The target is a DUF1059 domain-containing protein.

Target sequence: MKTFTCKEIMNGEGGCDEAFEAETAMDIAKQSATHFMNSTDEAHKPMREMMASSPSEEEQKKWWDWFNSEWDKKEEV

Starting nanobody (VHH), numbered sequentially along the chain: QLQLVESGGGLVQAGGSMRLSCAASRNIADDIMGWHRQAPGKQRELVAKILETATLYADSVKGRFTISRDNTKNTVYLQMNSLKVEDTAVYYCAAFDFSDFRTYWGQGTQVTVSS

Co-folded model of the target and the binder:
């Protein structure tokens, strides 16, 4: 079980203090996606705009590789 | 491997309505499903996404287009109302699969809005 905040997932681009807990990096990604899609405020606008874009396969892989690296560093709770 | 097949495109007059369908080869309840479009000479752009009950629309279609899904039929829909000539494009169904972190695309269906 590991915990990430919205701010950590947005990597300095904004976000909030909402926390997501899961046993896998995939489930954190799913929880965060739901969180961003339900948001309407300015703090989440950069991520809503990124999700409104059509990222390339290369861009998706880069983000996923970055997030898996962050997952591996995170302490268990 | 996920396969997506769009249907429902064609020719429609400005101000008209059209519904697109996208049939998936597996259960899509856990996927981010979406519609994108590409007009000639332009980059492909998001039209709408749905994950569970959460939706996201491009500003250019808000209030006119509605994305929905029927998970019992593994199908996603795009209801397009008040169509404009600038809505003319090839419309693509897309699914984002969290298990492999990849996006799968359909073949596209042409929508042409005449004035």
């Amino acid at each position: 079980m590991k915990t990430f905040t919205c701010k950590e997932i947005m990597n300095g681009e904004g976000g909030c203090d909402e926390a997501f807990e899961a046993e896998t990096a995939m489930d954190i990604a799913k929880q965060s996606a739901t969180h961003f899609m339900n948001s309407t405020d300015e703090a989440h606008k950069p991520m809503r705009e990124m999700m409104a874009s059509s990222p390339s396969e290369e861009e998706q892989k880069k983000w996923w590789d970055w997030f898996n690296s962050e997952w591996d560093k995170k302490e268990e709770v | 491997q996920l396969q997506l097949v769009e249907s429902g495109g064609g020719l429609v007059q400005a101000g008209g309505s059209m519904r697109l369908s996208c049939a998936a080869s597996r259960n899509i309840a856990d996927d981010i499903m979406g519609w994108h479009r590409q007009a000639p000479g332009k980059q492909r752009e998001l039209v709408a996404k749905i994950l569970e009950t959460a939706t996201l629309y491009a500003d250019s279609v808000k209030g006119r287009f509605t994305i929905s899904r029927d998970n019992t039929k593994n199908t996603v829909y795009l209801q397009m109302n008040s169509l404009k000539v600038e809505d003319t494009a090839v419309y693509y169904c897309a699914a984002f699969d969290f298990s492999d972190f990849r996006t799968y695309w359909g073949q596209g269906t042409q929508v042409t809005v005449s004035s």

Every structure, gain, loss and tie described here is computed rather than measured.

## Trial 1: D30K/A54R

In the starting binder, Asp30 in CDR1 grazes target Lys30, and Ala54 in CDR2 rests against target Met37. The double mutant ranks lower, so the starting sequence remains the working design.

Arg54 contacts target Met37 and Asn38 and hydrogen-bonds to both the backbone and side chain of Asn38. The binder's new Lys30, however, lies near the target's Lys30. Repulsion between them may outweigh the added bonds, although the two mutations are not separated.

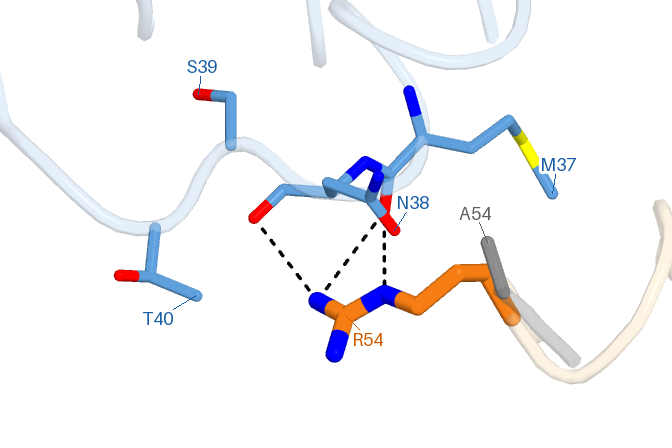
A54R beside target Met37 and Asn38, with the old side chain in gray, the new one in orange and target residues in blue. Here and below, any dashes link polar atoms that lie close in one sampled model; a bond that most other predictions lack is treated as absent in the text.

## Trial 2: T55R/T103S

Binder Thr55 in CDR2 makes marginal contact with target Met37, while Thr103 in CDR3 hydrogen-bonds to target Gln60. The variant ranks about level with the working design and is not kept.

Ser103 preserves the hydrogen bond, and Arg55 is as peripheral as the threonine was. Serine retains a hydroxyl, which probably explains why so little changes.

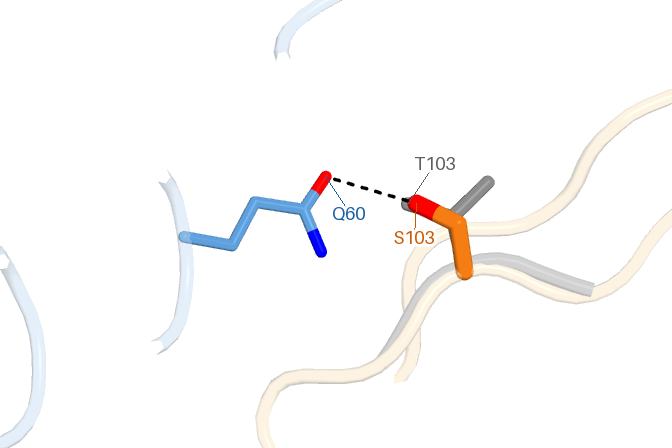
T103S beside target Gln60.

## Trial 3: F98Y/T103Q

Phe98 in the binder's CDR3 lies against the helical target residues Met26, Ala29, Lys30 and Ala33, and binder Thr103 bonds to target Gln60. This pair is inferior by the score and is dropped.

Tyr98 loses target Ala33 and Gln103 finds no stable partner, though binder Ala54 gains contact with target Thr34. The added hydroxyl may suit the largely nonpolar patch poorly, but the lost hydrogen bond could also contribute.

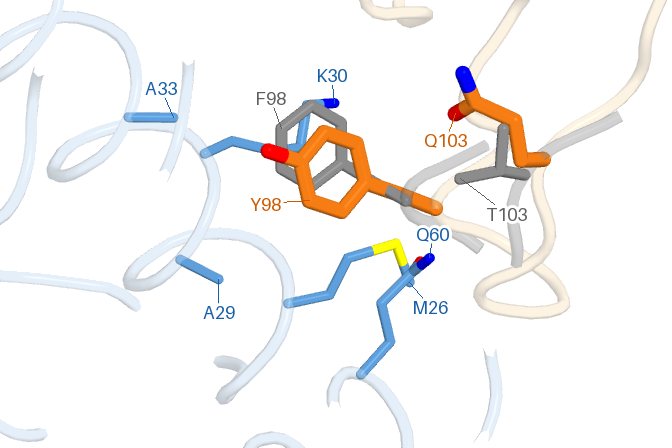
F98Y/T103Q with target Met26, Ala29, Lys30, Ala33 and Gln60.

## Trial 4: L51Y/T103D

Binder Leu51 in CDR2 covers target Ala33, Thr34 and Met37, and binder Thr103 supplies the bond to target Gln60. The variant ranks higher and becomes the working design.

Tyr51 keeps the leucine's partners and also reaches target Lys30, whereas Asp103 only brushes target Pro55 and Gln60. Elsewhere, binder Glu52 gains a hydrogen bond to target Thr34, and binder Phe98 loses target Ala33. Broader coverage of the helix by the aromatic ring is a plausible cause, but neither mutation is tested alone.

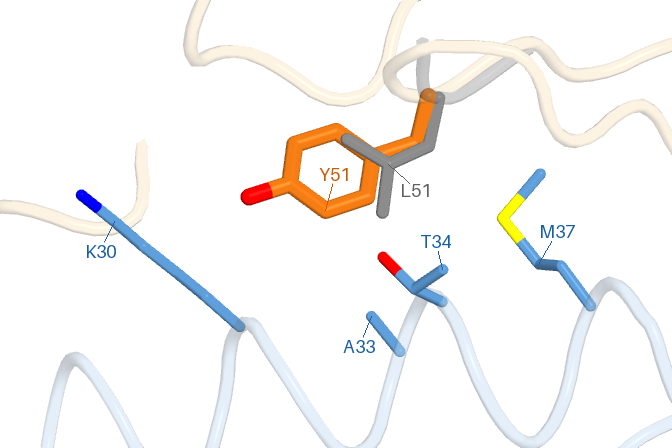
L51Y with target Lys30, Ala33, Thr34 and Met37.

## Trial 5: L56I

In the working design, Leu56 of CDR2 contacts target Ala52. Its isomer isoleucine is superior by the score, and the mutation is carried forward.

Ile56 nestles against target Met37 and Met51 as well as Ala52. Because size and hydrophobicity hardly change, the gain probably comes from shape: branching closer to the backbone appears to fit better against the two methionines.

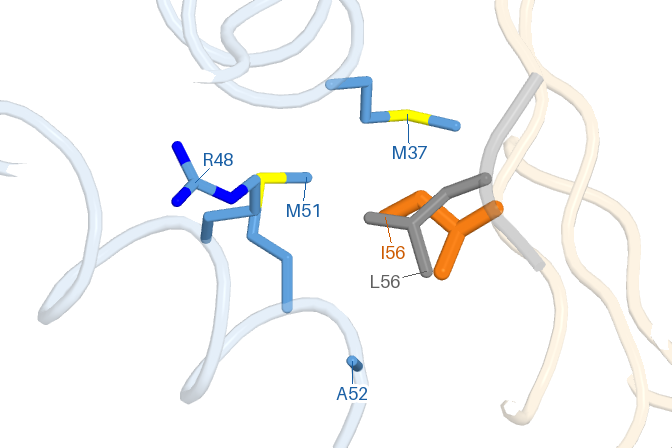
L56I with target Met37, Arg48, Met51 and Ala52.

## Trial 6: A54L/F96H

Binder Ala54 touches target Met37, and Phe96 in CDR3 leans on target Gln60. The ranking is essentially unchanged, and the working design stays as it is.

Leu54 spreads over target Thr34, Met37 and Asn38, while His96 replaces packing with a hydrogen bond to target Gln60. Both positions may tolerate these residues, or a gain at one may cancel a loss at the other.

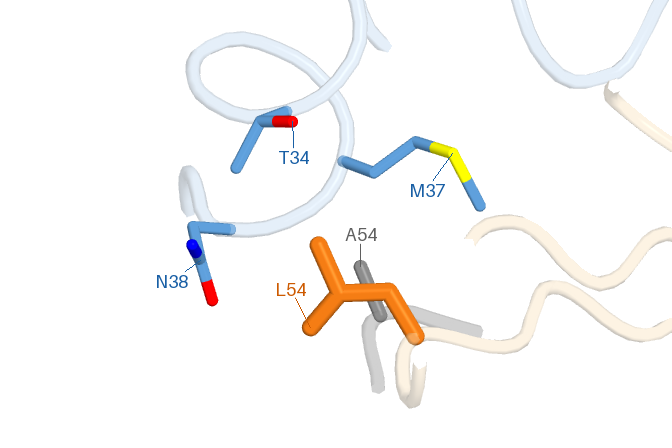
A54L with target Thr34, Met37 and Asn38.

## Trial 7: F96I/F98W

Binder Phe96 contacts target Gln60, and in the model of the working design Phe98 covers target Met26, Ala29, Lys30 and Ala33. Replacing both gives a design that ranks far lower and is discarded.

Trp98 keeps the same partners, but Ile96 scarcely reaches target Gln60. Binder Phe101 loses target Trp63, binder Asp30 loses target Lys30, and binder Glu52 trades its hydrogen bond to target Thr34 for simple packing. Binder Asp103 gains a backbone hydrogen bond with target Glu57, but their negative charges now lie close. These scattered changes suggest that the bulkier indole, the missing ring at 96, or both disturb the seating of the binder.

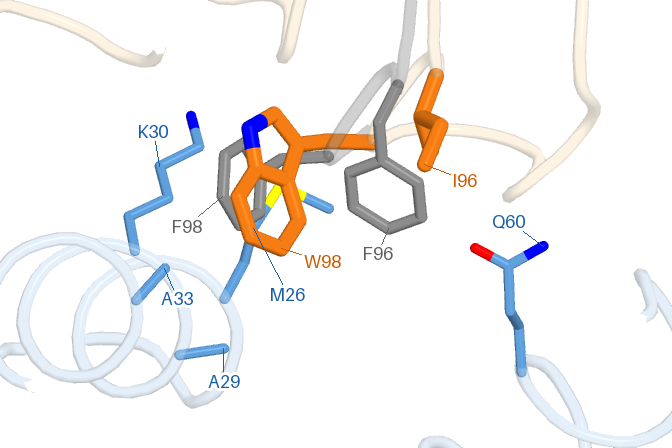
F96I/F98W with target Met26, Ala29, Lys30, Ala33 and Gln60.

## Trial 8: K49I/E52Y

Both original CDR2 residues form hydrogen bonds, Lys49 to the backbone of target Met51 and Glu52 to target Thr34. By the score the variant is inferior, and it is not retained.

Ile49 settles against target Met37, and Tyr52 only skims target Thr34. Binder Ile56 also loses target Met51 and Ala52, and binder Asp30 loses target Lys30. The two lost hydrogen bonds probably help to position CDR2, a role the new nonpolar contact does not seem to fill.

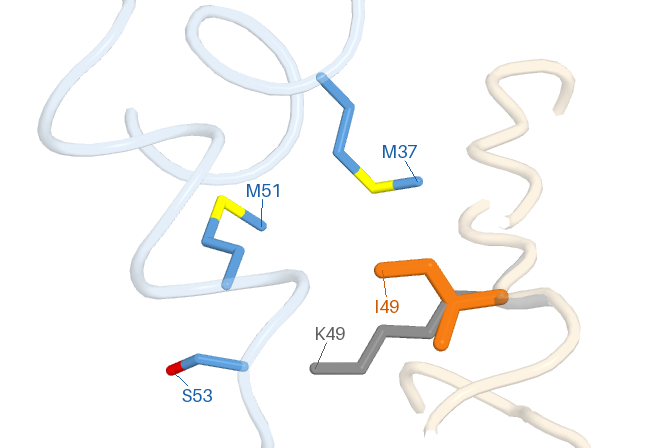
K49I with target Met37, Met51 and Ser53.

## Trial 9: Y51L/A54G

Binder Tyr51 here contacts target Lys30, Ala33 and Met37, and binder Ala54 also touches Met37. The combination ranks lower, so both residues stay.

Leu51 covers target Ala33, Thr34 and Met37 but misses Lys30, and Gly54 forms a backbone hydrogen bond with target Asn38. The bonds from framework His36 to target Ser54 and from binder Glu52 to target Thr34 disappear. The result fits a preference for tyrosine at 51, although glycine's flexibility and missing methyl group could also be responsible.

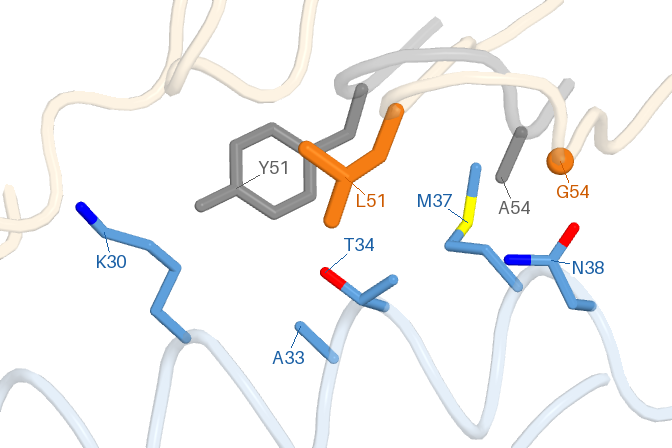
Y51L/A54G with target Lys30, Ala33, Thr34, Met37 and Asn38.

## Trial 10: F98Y

This single mutation adds a hydroxyl to binder Phe98, which sits on target Met26, Ala29, Lys30 and Ala33. Tyrosine is inferior by the score, and phenylalanine is retained.

As in trial 3, Tyr98 loses target Ala33, and here binder Asp30 also parts from target Lys30. The hydroxyl alone therefore carries a cost, probably because the ring must shift to accommodate a polar group on a mostly nonpolar surface.

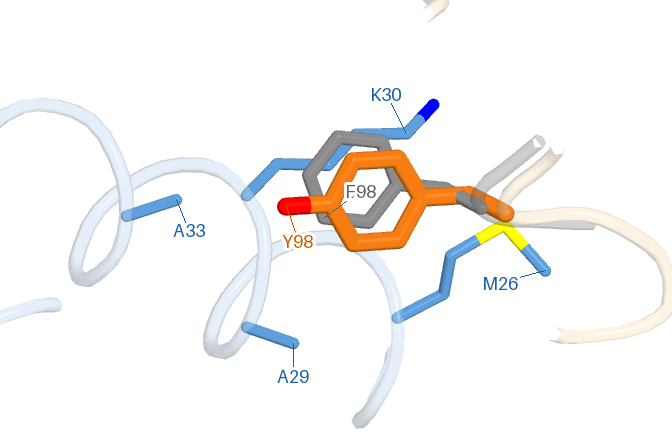
F98Y with target Met26, Ala29, Lys30 and Ala33.

## Trial 11: R102E

Arg102 in the binder's CDR3 forms a salt bridge with target Glu57. Reversing its charge leaves the ranking about the same, and the mutation is not adopted.

Glu102 sits near the like-charged target Glu57, while binder Phe101 gains a backbone hydrogen bond with target Gln60. The salt bridge may contribute little, as is common for ion pairs exposed to water, or the new bond may compensate.

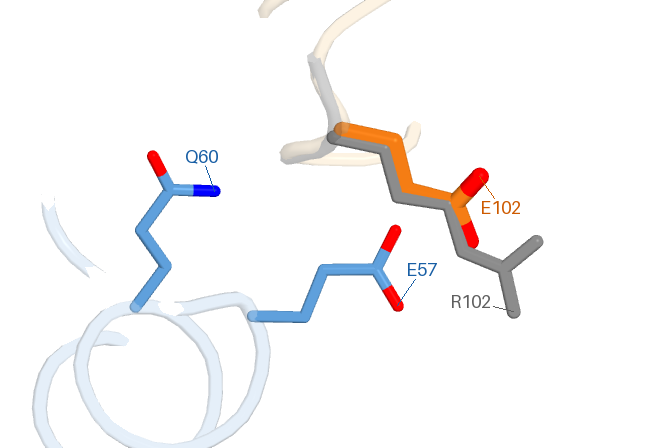
R102E with target Glu57 and Gln60.

## Trial 12: F98N/R102S

Small polar residues replace binder Phe98, on the target patch from Met26 to Ala33, and binder Arg102, the partner of target Glu57. The result is far inferior by the score and is set aside.

The complex cannot be modelled with confidence, so no new contacts can be assigned. Since position 102 tolerates charge reversal, loss of the ring at 98 is the likelier cause, though it is not isolated here.

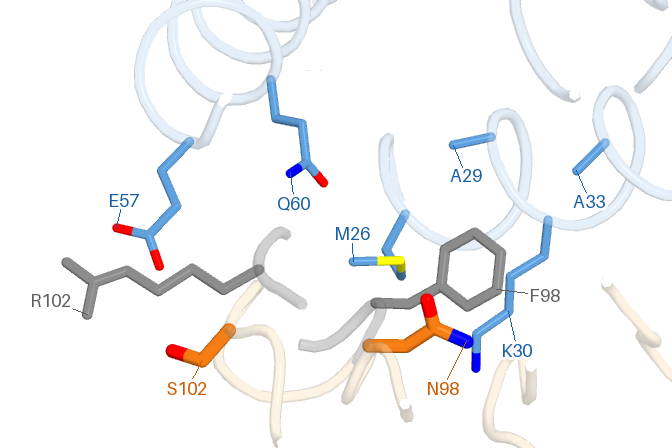
F98N/R102S with target Met26, Ala29, Lys30, Ala33, Glu57 and Gln60.

## Trial 13: F98V/F101M

Binder Phe98 occupies the same helical patch, while Phe101, also in CDR3, rests on target Gln60, Trp63 and Trp64. With both rings replaced, the design ranks far lower and is rejected.

Again the prediction gives no reliable placement of the binder. Valine and methionine are both hydrophobic, which suggests that at least one of these sites also needs the size and flat face of an aromatic ring.

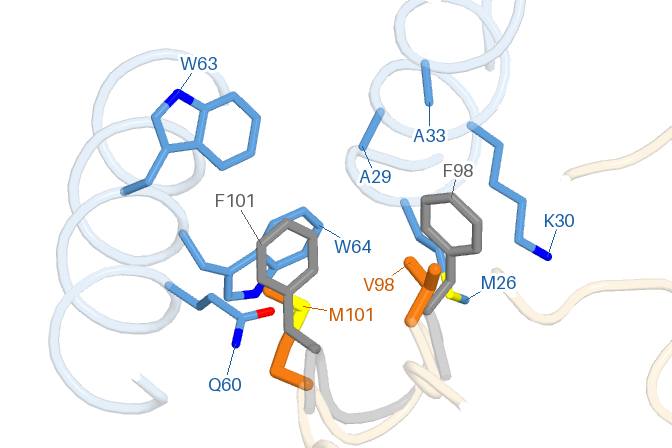
F98V/F101M with target Met26, Ala29, Lys30, Ala33, Gln60, Trp63 and Trp64.

## Trial 14: E52D/T55F

Binder Glu52 hydrogen-bonds to target Thr34, and binder Thr55 lies at the fringe of target Met37. This variant is superior by the score and takes over as the working design.

Asp52 keeps the hydrogen bond and also fits closely against target Thr34, while binder Lys49 gains a bond to the backbone of target Ser53. Phe55 still only grazes target Met37. The shorter acid may let CDR2 sit more snugly, but an indirect effect of Phe55 cannot be excluded.

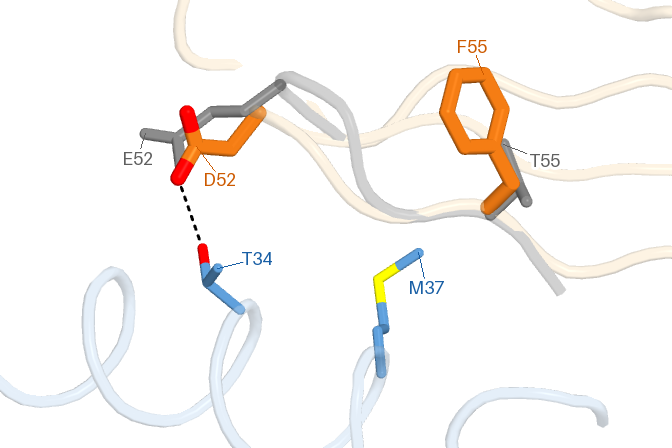
E52D/T55F with target Thr34 and Met37.

## Trial 15: I56L

Binder Ile56, in contact with target Met37, Met51 and Ala52, reverts to leucine. The reversion ranks lower, and isoleucine stays.

Leu56 keeps both methionines but loses target Ala52. Binder Asp52 also separates from target Thr34, and binder Lys49 loses its bond to target Ser53. Together with trial 5, this favors isoleucine in two backgrounds, possibly because its shape helps to seat the rest of CDR2.

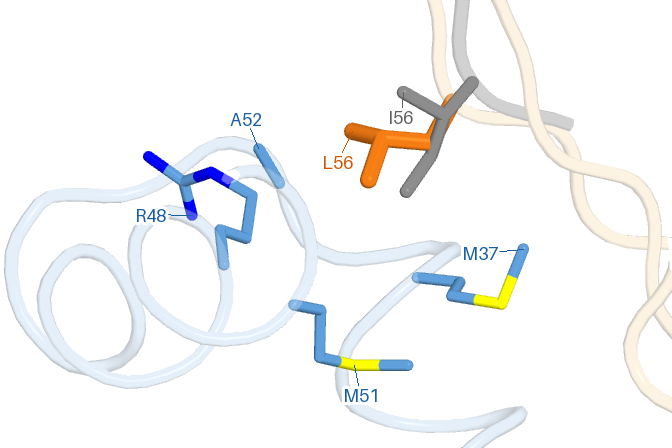
I56L with target Met37, Arg48, Met51 and Ala52.

## Trial 16: D52Y/I56E

Binder Asp52 touches and hydrogen-bonds to target Thr34, and binder Ile56 lies among target Met37, Met51 and Ala52. The double mutant is far inferior by the score and is not kept.

Glu56 forms a salt bridge with target Arg48 in place of the nonpolar contacts, and Tyr52 has no consistent partner. Binder Tyr51 loses target Ala33 and Thr34, and binder Lys49 loses its bond to target Ser53. The ion pair apparently cannot make up for this wider loosening of CDR2, to which either mutation may contribute.

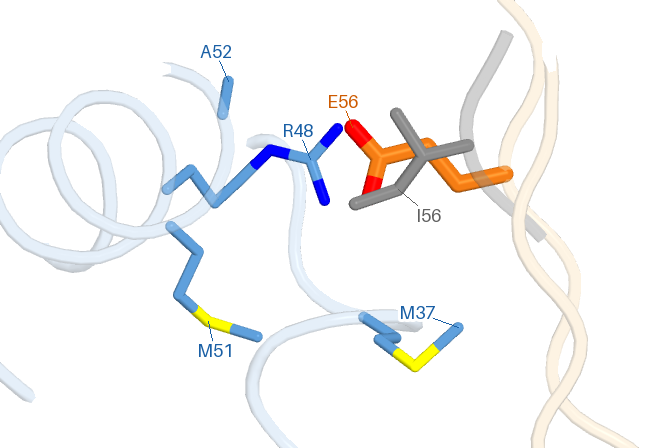
I56E with target Met37, Arg48, Met51 and Ala52.

## The resulting design

The best design is that of trial 14, carrying L51Y/E52D/T55F/L56I/T103D. It ranks far higher than the starting nanobody, and its interface is predicted with confidence.

Final sequence: QLQLVESGGGLVQAGGSMRLSCAASRNIADDIMGWHRQAPGKQRELVAKIYDTAFIYADSVKGRFTISRDNTKNTVYLQMNSLKVEDTAVYYCAAFDFSDFRDYWGQGTQVTVSS

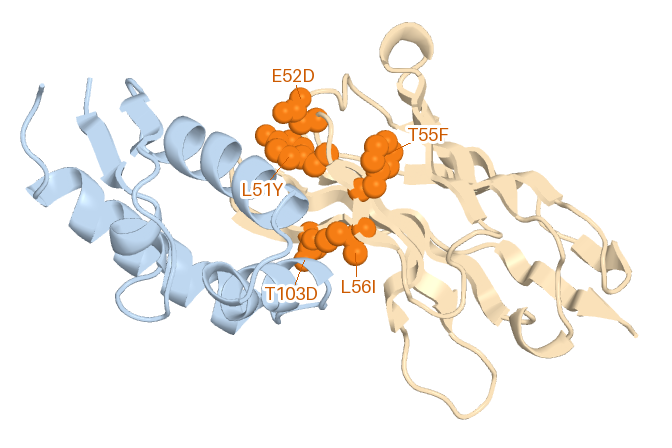
The whole final complex, with the target in pale blue, the binder in pale orange and side chains that differ from the start as orange spheres.

## What the predictions favor

The predictions favor aromatic CDR3 side chains against the target's helices: binder Phe98 on target Met26, Ala29, Lys30 and Ala33, and binder Phe101 on target Gln60, Trp63 and Trp64. The evidence is firmest at 98, where even tyrosine ranks lower. At binder position 96, a ring beside target Gln60 appears suitable, whether phenylalanine or histidine.

In CDR2, the clearest preference is for isoleucine at 56, against target Met37, Met51 and Ala52. Paired mutations also support tyrosine at 51 along the target helix, aspartate at 52 bonding to target Thr34, and lysine at 49 bonding to the backbone of target Met51 and Ser53. Binder positions 55, 102 and 103 appear more permissive.

The predictions argue against enlarging or removing the ring at binder position 98, and against trading the polar residues at 49 and 52 for bulky or nonpolar ones. On paired evidence, they also disfavor a charge at 56 and a positive residue at 30, where the final binder's aspartate forms a salt bridge with target Lys30. Overall, they reward close nonpolar fit supported by well-placed hydrogen bonds more consistently than added charge pairs.